# Fitting a minibinder to a sheet of mixed chemistry

A surface that mixes acidic, aromatic and very small side chains poses a double problem: a binder must cover the nonpolar patches without leaving nearby charges stripped of water and partners. The site considered here, on immunity protein 10 of a polymorphic toxin system from Undibacterium, is such a surface, built from β-strands and their flanking loops.

Target sequence: MIIQFSASEAAMDTEYETVTTGVTNGEEYLLFQRHEIHGDEDDTGVYIEYQDQCQAGENIVASVSLSRNLLTVILAAPLYQRKEISSFEICLNISDAQFTALRQGLEFTFWDRMDQLLIVE

Starting minibinder, 85 residues: MKEKTKFNIYEVYDKNGNLVSVYLAEADQLSEKKTARVITRKLELFYGIKPFKVEVVETLELDDEEFEKVKEEVQELRKEIWERR

Here is the predicted structure of the unmutated complex.
């Protein structure tokens, strides 16, 4: 199943030794998280969550494609719940600053697996 | 026999001791520490809520049917908490 929604906000921040990056419309969200310190014991890879902590997973992303107006995420393995979800197609209605933050957060999140991240200019 | 998954219920408090959110989260594969961090960051990043304390108040082992009931109960409680803000 493909999850589709429009996001009106994107953000990235770094706090509590994690980089958190995501998109939302105030009702739906998709977020990624990565431990800030590369290779540390707590660095267990790429975390993704859709809407709920029960709809999440680690190291389950096959690919992410980011253009100025579209974020596409394809899963290689199922979320813990809602296992029928295989991909996300999220229209981006966000500012240039928010897009830059989103891109930077994804580049940090996928630092050791950049072949899974495609930035389409 | 239906397989059961471990779940934790988290309560979130602000610096004044007010309950500001509640979550149900899978606990077999993600640690409490990591789950609490995710809850903290998403609340601040997407909802403008600044958590001071996130704690586990209950641990449950649920099959799929039990999970759906508890998930609905937690969602309703969170909605009530957020409507009071």
């Amino acid at each position: 199943m493909i999850i589709q929604f429009s996001a009106s906000e994107a953000a990235m921040d770094t706090e509590y030794e994690t980089v958190t990056t995501g998109v939302t419309n105030g009702e739906e969200y998709l977020l990624f998280q990565r431990h800030e310190i590369h290779g540390d014991e707590d660095d267990t890879g790429v975390y993704i969550e859709y809407q709920d902590q029960c709809q999440a997973g680690e190291n389950i992303v096959a690919s992410v494609s980011l253009s100025r107006n579209l974020l596409t995420v394809i899963l290689a393995a199922p979320l813990y719940q809602r296992k029928e979800i295989s991909s996300f197609e999220i229209c981006l209605n966000i500012s240039d600053a928010q897009f830059t933050a989103l891109r930077q957060g994804l580049e940090f999140t996928f630092w050791d697996r950049m072949d899974q991240l495609l930035i389409v200019e | 026999m239906k397989e059961k998954t471990k779940f934790n219920i988290y309560e979130v408090y602000d610096k004044n001791g007010n309950l500001v959110s509640v979550y149900l989260a899978e606990a077999d594969q993600l640690s409490e520490k990591k789950t609490a961090r995710v809850i903290t960051r998403k609340l601040e990043l997407f909802y403008g809520i600044k958590p001071f304390k996130v704690e586990v108040v209950e641990t449950l082992e649920l099959d799929d049917e039990e999970f759906e009931k508890v998930k609905e109960e937690v969602q309703e409680l969170r909605k009530e908490i957020w409507e009071r803000r």

All structures and binding outcomes here are computed predictions, and none is measured in an experiment. Each candidate makes a few swaps in the baseline, the best binder up to that point.

## 1. E26V + K34T + F46S

Binder Glu26, on strand 2, rests against target Tyr80. On binder helix 1, Lys34 meets target Thr44, Tyr47 and Glu58, while Phe46 covers target Gly22, Val23, Thr24, Tyr29 and Leu31.

By the model, this candidate is far less likely to bind, and it is dropped. No reliable complex emerges. Losing both the salt bridge to target Glu58 and a broad nonpolar contact is a plausible cause.

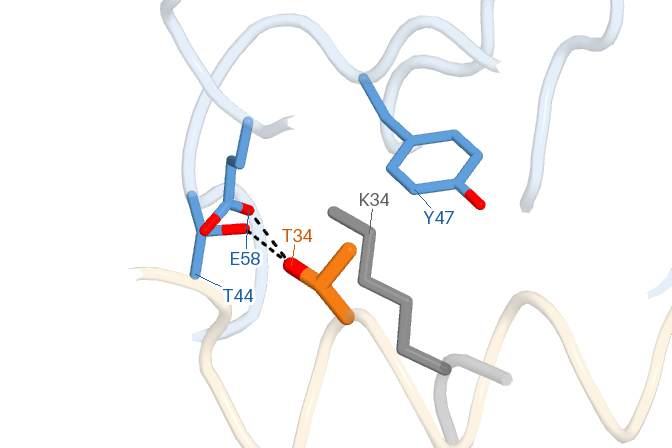
K34T beside target Thr44, Tyr47 and Glu58, with the old side chain gray, the new one orange and target residues blue. These views use one predicted model apiece and draw its polar contacts as dashes; only those that persist from model to model count as bonds in the text.

## 2. L45I + R78M

Binder Leu45, on helix 1, lies over target Ala11, Asp13 and Thr20. Arg78, on helix 2, grazes target Asp52.

Predicted binding becomes far less likely, so the baseline stands. The binder cannot be placed with confidence. Isoleucine branches nearer the backbone than leucine and may fit this helical position poorly, although the lost arginine could also matter.

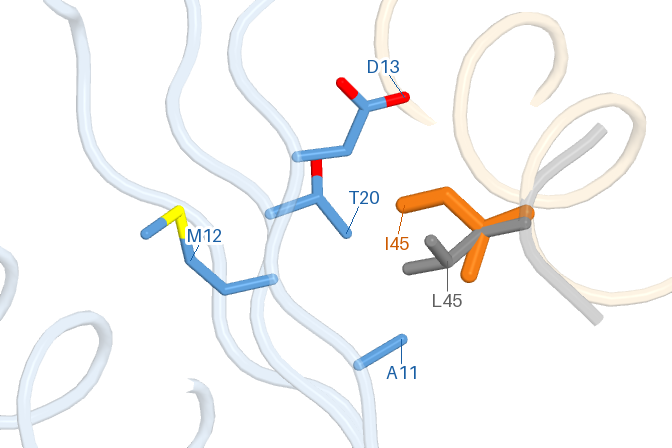
L45I with target Ala11, Met12, Asp13 and Thr20.

## 3. Y23T + K42N

Binder Tyr23, on strand 2, touches target Gln53. Lys42, on helix 1, forms a salt bridge with target Glu49, hydrogen-bonds to target Tyr29 and Gln53, and lies along target Leu31.

The model finds this pair far less likely to bind, and it is discarded. There is no dependable structure to inspect, but asparagine lacks the reach and charge that probably suit lysine to this spot.

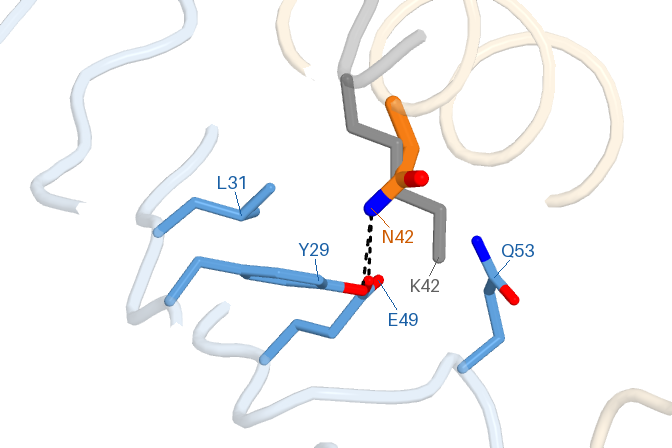
K42N among target Tyr29, Leu31, Glu49 and Gln53.

## 4. Q29K + Y47F

The binder's loop residue Gln29 leans on target Tyr80. Its own Tyr47, on helix 1, only brushes target Gly26 and Tyr29.

This candidate is more likely to bind, by the model, and becomes the baseline. Binder Lys29 keeps the loop contact, and Phe47 settles against target Tyr29. Binder Glu26 trades target Tyr80 for a hydrogen bond to target Gln81, while some nearby packing is lost. Removing the hydroxyl may make the ring easier to bury, but neither swap is tested alone.

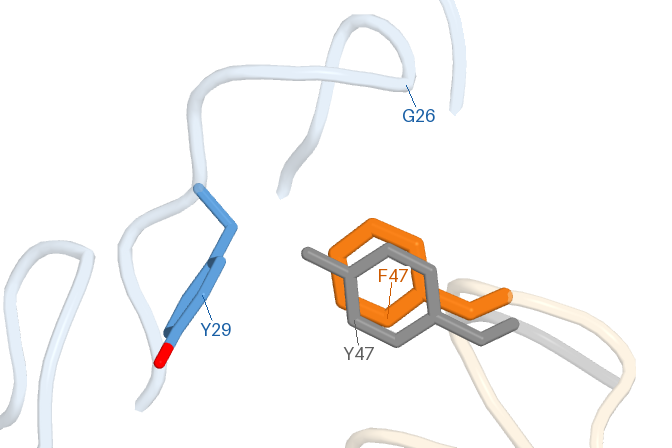
Y47F next to target Gly26 and Tyr29.

## 5. F47L + F67V

Binder Phe47 contacts target Tyr29, and Phe67, on helix 2, sits against target Cys54 and Gln81.

Binding is less likely in the prediction, so both rings stay. Leu47 makes no lasting target contact, Val67 keeps the old partners, and binder Glu26 loses its hydrogen bond. The smaller side chains probably fill these spaces less well.

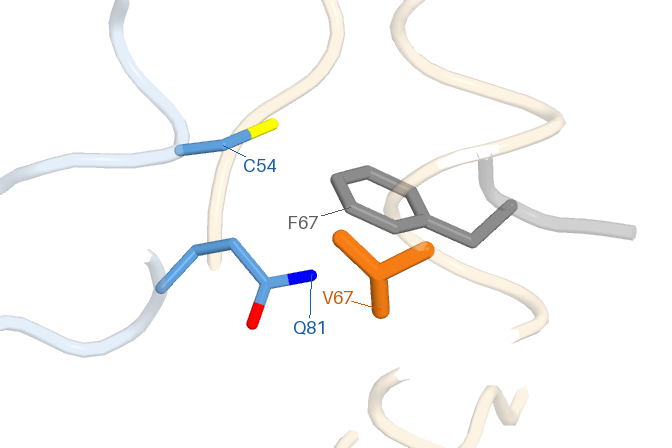
F67V with target Cys54 and Gln81.

## 6. L24M + V38I

Binder Leu24, on strand 2, skims target Asp52, Gln53 and Cys54. Val38, on helix 1, rests on target Tyr47.

The model rates the result more likely to bind, and both swaps carry forward. Each new residue keeps the same partners, while binder Ala25 loses contact with target Gln53. These contacts do not explain the gain.

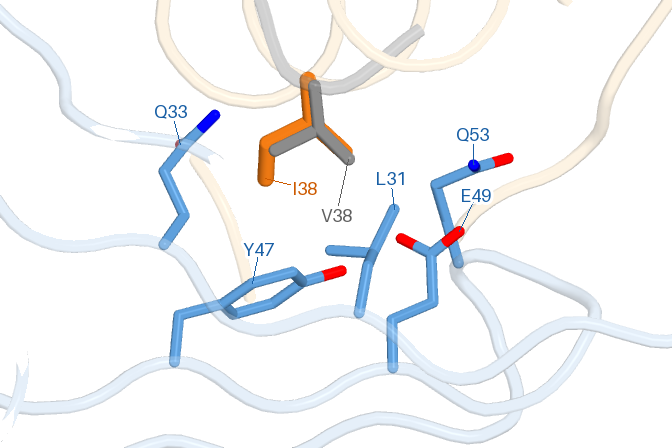
V38I near target Leu31, Gln33, Tyr47, Glu49 and Gln53.

## 7. E55K + K71H

Binder Glu55, on strand 3, has no regular partner on the target. Lys71, on helix 2, hydrogen-bonds to target Gln55.

By the model, binding is more likely, making this the baseline. Lys55 remains out of contact, while His71 lies against target Asp52 and hydrogen-bonds to it. Binder Met24 gains contact with target Cys54, and Leu30 with target Gln53 and Tyr80. The compact imidazole may help the binder seat against these loops, though the charge reversal could also help near an acidic target.

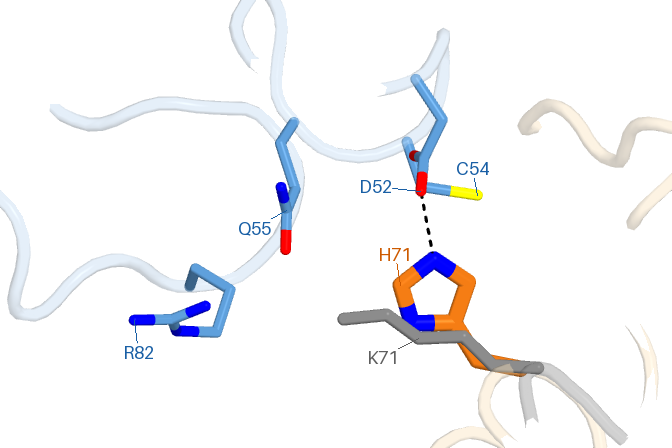
K71H with target Asp52, Cys54, Gln55 and Arg82.

## 8. M24P + S31P + F46L

Binder Met24 touches target Cys54, and loop residue Ser31 makes no consistent contact. Phe46 spans target Gly22 through Thr24, plus Tyr29 and Leu31.

The trio is more likely to bind in the model and is adopted. Pro24 reaches target Asp52 as well as Cys54, Pro31 stays clear, and Leu46 covers target Gly22, Thr24 and Tyr29. Binder Leu45 also picks up target Met12. The prolines may stiffen the backbone in a useful shape, and position 46 evidently need not be aromatic.

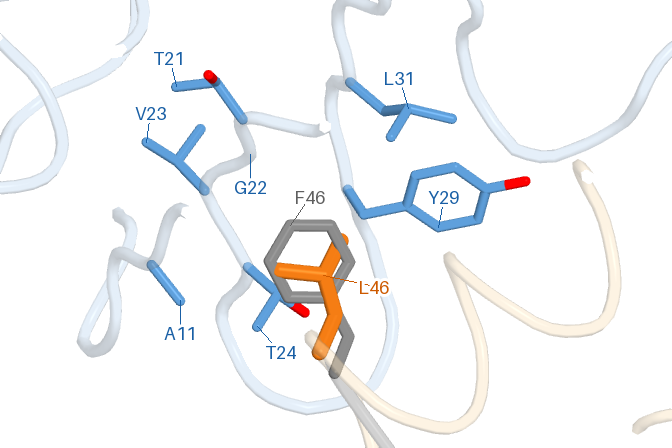
F46L over the target patch around Gly22, Thr24, Tyr29 and Leu31.

## 9. P24F + E26D

On binder strand 2, Pro24 meets target Asp52 and Cys54, and Glu26 hydrogen-bonds to target Gln81.

The prediction makes this candidate far less likely to bind, and it is set aside. Asp26 keeps the hydrogen bond, but Phe24 contacts only target Cys54, which binder Phe7 no longer touches. The added ring may crowd that corner.

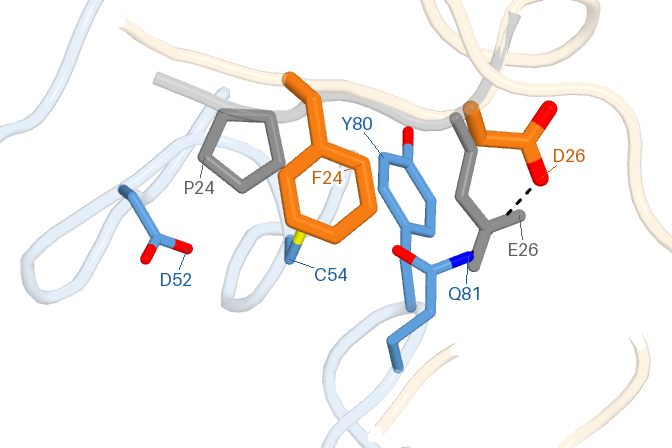
P24F + E26D beside target Asp52, Cys54, Tyr80 and Gln81.

## 10. Y23P + R37Y + F67L

Binder Tyr23 now rests on target Asp52. Arg37, on helix 1, just reaches target Tyr16, and Phe67 contacts target Cys54 and Gln81.

Modelled binding is far less likely, leaving the baseline unchanged. No trustworthy arrangement is found. Proline removes a backbone hydrogen-bond donor that the strand may need at position 23, though the other swaps could share the blame.

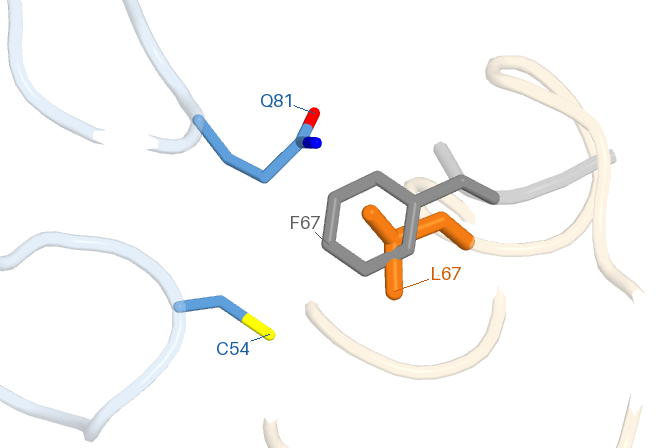
F67L, laid onto the baseline's pose, with target Cys54 and Gln81.

## 11. R41Q + L46T + F67I

Binder Arg41, on helix 1, forms a salt bridge with target Asp13 and lies against target Glu15 and Tyr16. Leu46 covers the patch at target Gly22, and Phe67 meets target Cys54 and Gln81.

This combination is far less likely to bind, by the model, and is rejected. Its placement is uncertain, perhaps because a charge pair and nonpolar packing are weakened together.

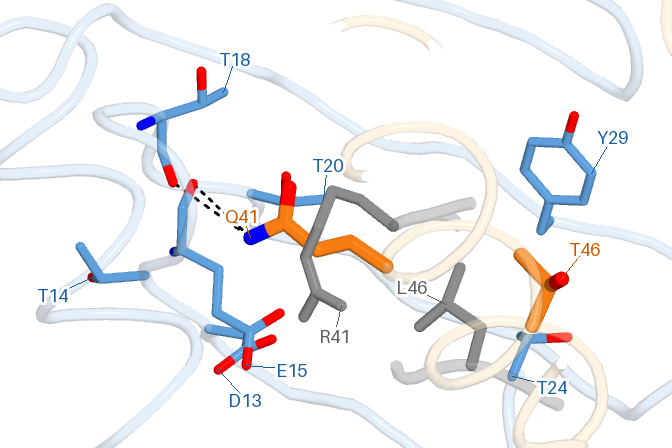
R41Q + L46T with target residues including Asp13, Glu15, Thr24 and Tyr29.

## 12. Y23M + L45M

Binder Tyr23 touches target Asp52, while Leu45 sits on target Ala11, Met12, Asp13 and Thr20.

The model judges binding far less likely, and neither swap is kept. Met23 loses steady contact, yet Met45 adds target Thr21 and binder Arg78 gains a salt bridge to target Asp52. The contacts hardly explain so large a drop, though flexible methionines may cost more to hold in place.

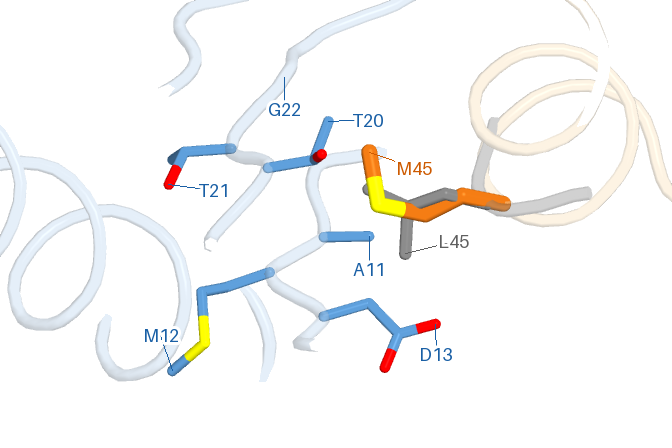
L45M against target Ala11, Met12, Asp13, Thr20, Thr21 and Gly22.

## 13. K79R + W82Y

On binder helix 2, Lys79 has no steady target partner, and Trp82 lightly touches target Gly26.

The candidate is less likely to bind, according to the model, so the baseline holds. Arg79 grazes target Glu27, Tyr82 makes no lasting contact, and binder His71 slips off target Gln55. A shift in how the helix sits might be responsible.

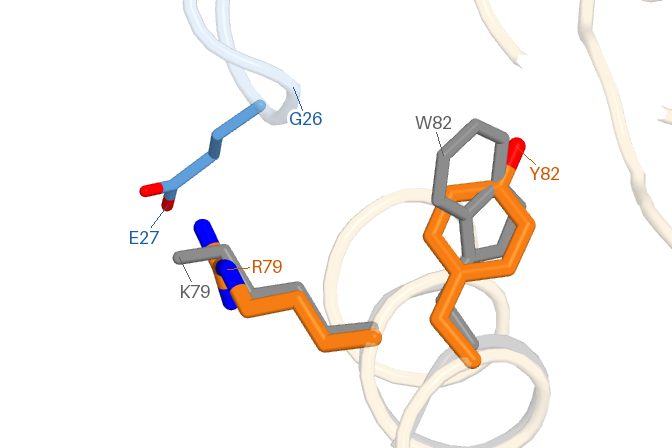
K79R + W82Y near target Gly26 and Glu27.

## 14. R37N + L46A

Binder Arg37 brushes target Tyr16, and Leu46 covers target Gly22, Thr24 and Tyr29.

By the model, the pair is far less likely to bind, and it goes no further. No convincing complex forms. Glycine offers no side chain to meet the binder, and alanine is probably too short to close the gap. This fits the serine and threonine candidates, although each also carries other swaps.

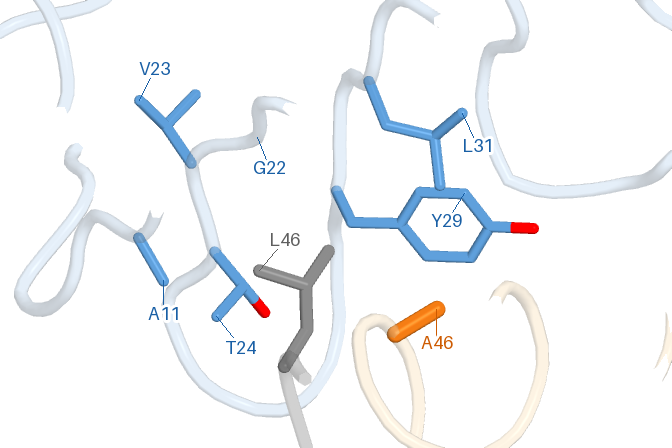
L46A above the target surface around Gly22, Thr24 and Tyr29.

## 15. K29V + T35H + K42T

Binder Lys29 leans on target Tyr80, and Thr35, on helix 1, on target Gln53. Lys42 pairs with target Glu49 and hydrogen-bonds to target Tyr29.

Binding is predicted to be far less likely, and the baseline remains. Val29 keeps its contact, His35 gains hydrogen bonds to target Gln53, and helix 2 adds polar contacts. Thr42 still touches target Tyr29 and Leu31 but loses both of lysine's polar links. Leaving target Glu49 without that charge partner may outweigh the gains.

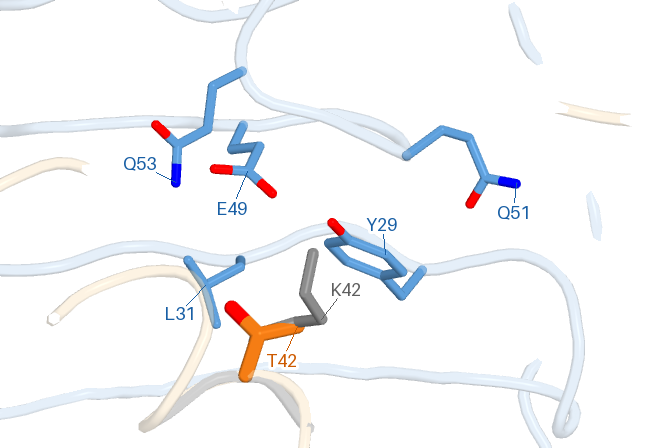
K42T with target Tyr29, Leu31, Glu49, Gln51 and Gln53.

## 16. K29A + I39K + R41K

Binder Lys29 contacts target Tyr80. On helix 1, Ile39 rests against target Gln53, and Arg41 pairs with target Asp13.

The model makes this candidate far less likely to bind, and it is not retained. Its position on the target is unresolved. Lysine may bring charge into a packed spot at position 39, and at 41 it cannot reproduce arginine's flat guanidinium group.

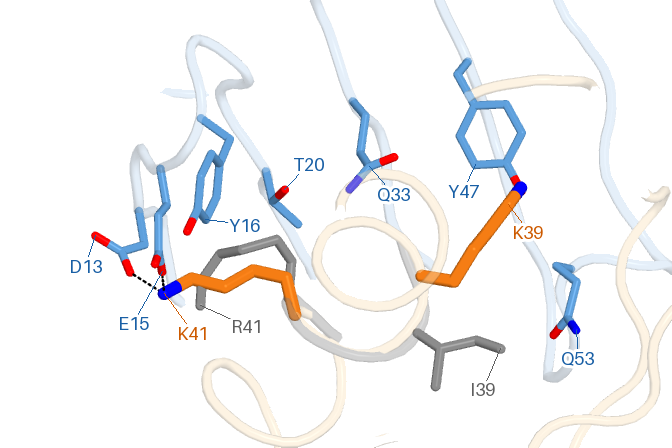
I39K + R41K with target residues including Asp13, Glu15, Tyr16 and Gln53.

## The resulting design and its lessons

The best design is candidate 8, which the model finds far more likely to bind than the start, with a confidently predicted interface. It carries L24P + Q29K + S31P + V38I + F46L + Y47F + E55K + K71H.

Final sequence: MKEKTKFNIYEVYDKNGNLVSVYPAEADKLPEKKTARIITRKLELLFGIKPFKVKVVETLELDDEEFEKVHEEVQELRKEIWERR

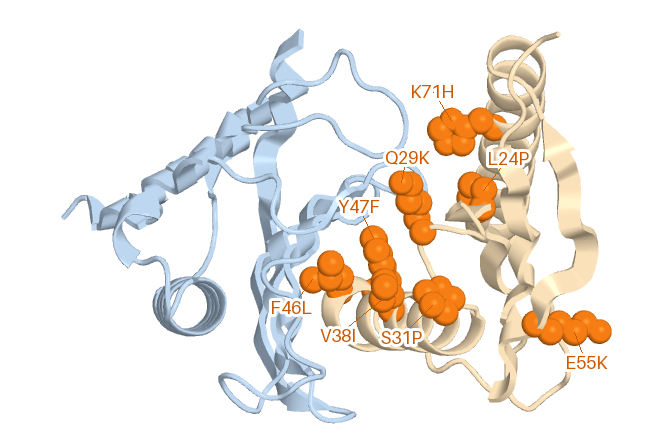
The final complex, with the target pale blue, the binder pale orange and side chains that differ from the start as orange spheres.

Because swaps always come in groups, preferences at single positions are inferences. The predictions favor a binder whose helix 1 offers long cations to the target's acids: Arg41 to Asp13, Lys42 to Glu49 and Lys34 to Glu58. Among these they favor nonpolar bulk, with isoleucines at binder positions 38 and 39, leucine at 45, leucine or phenylalanine at 46, and Phe47 against target Tyr29.

At the target's loops, they favor binder Tyr23, Pro24 and His71 around target Asp52, binder Phe7 and Phe67 against target Cys54 and Gln81, and a hydrogen bond from binder Glu26 to target Gln81.

They disfavor candidates that put small residues at binder position 46, shorten and neutralize Lys42, or replace Tyr23, Arg41, Leu45 or Phe67, even with similar side chains. Extra contacts elsewhere do not appear to repay such losses.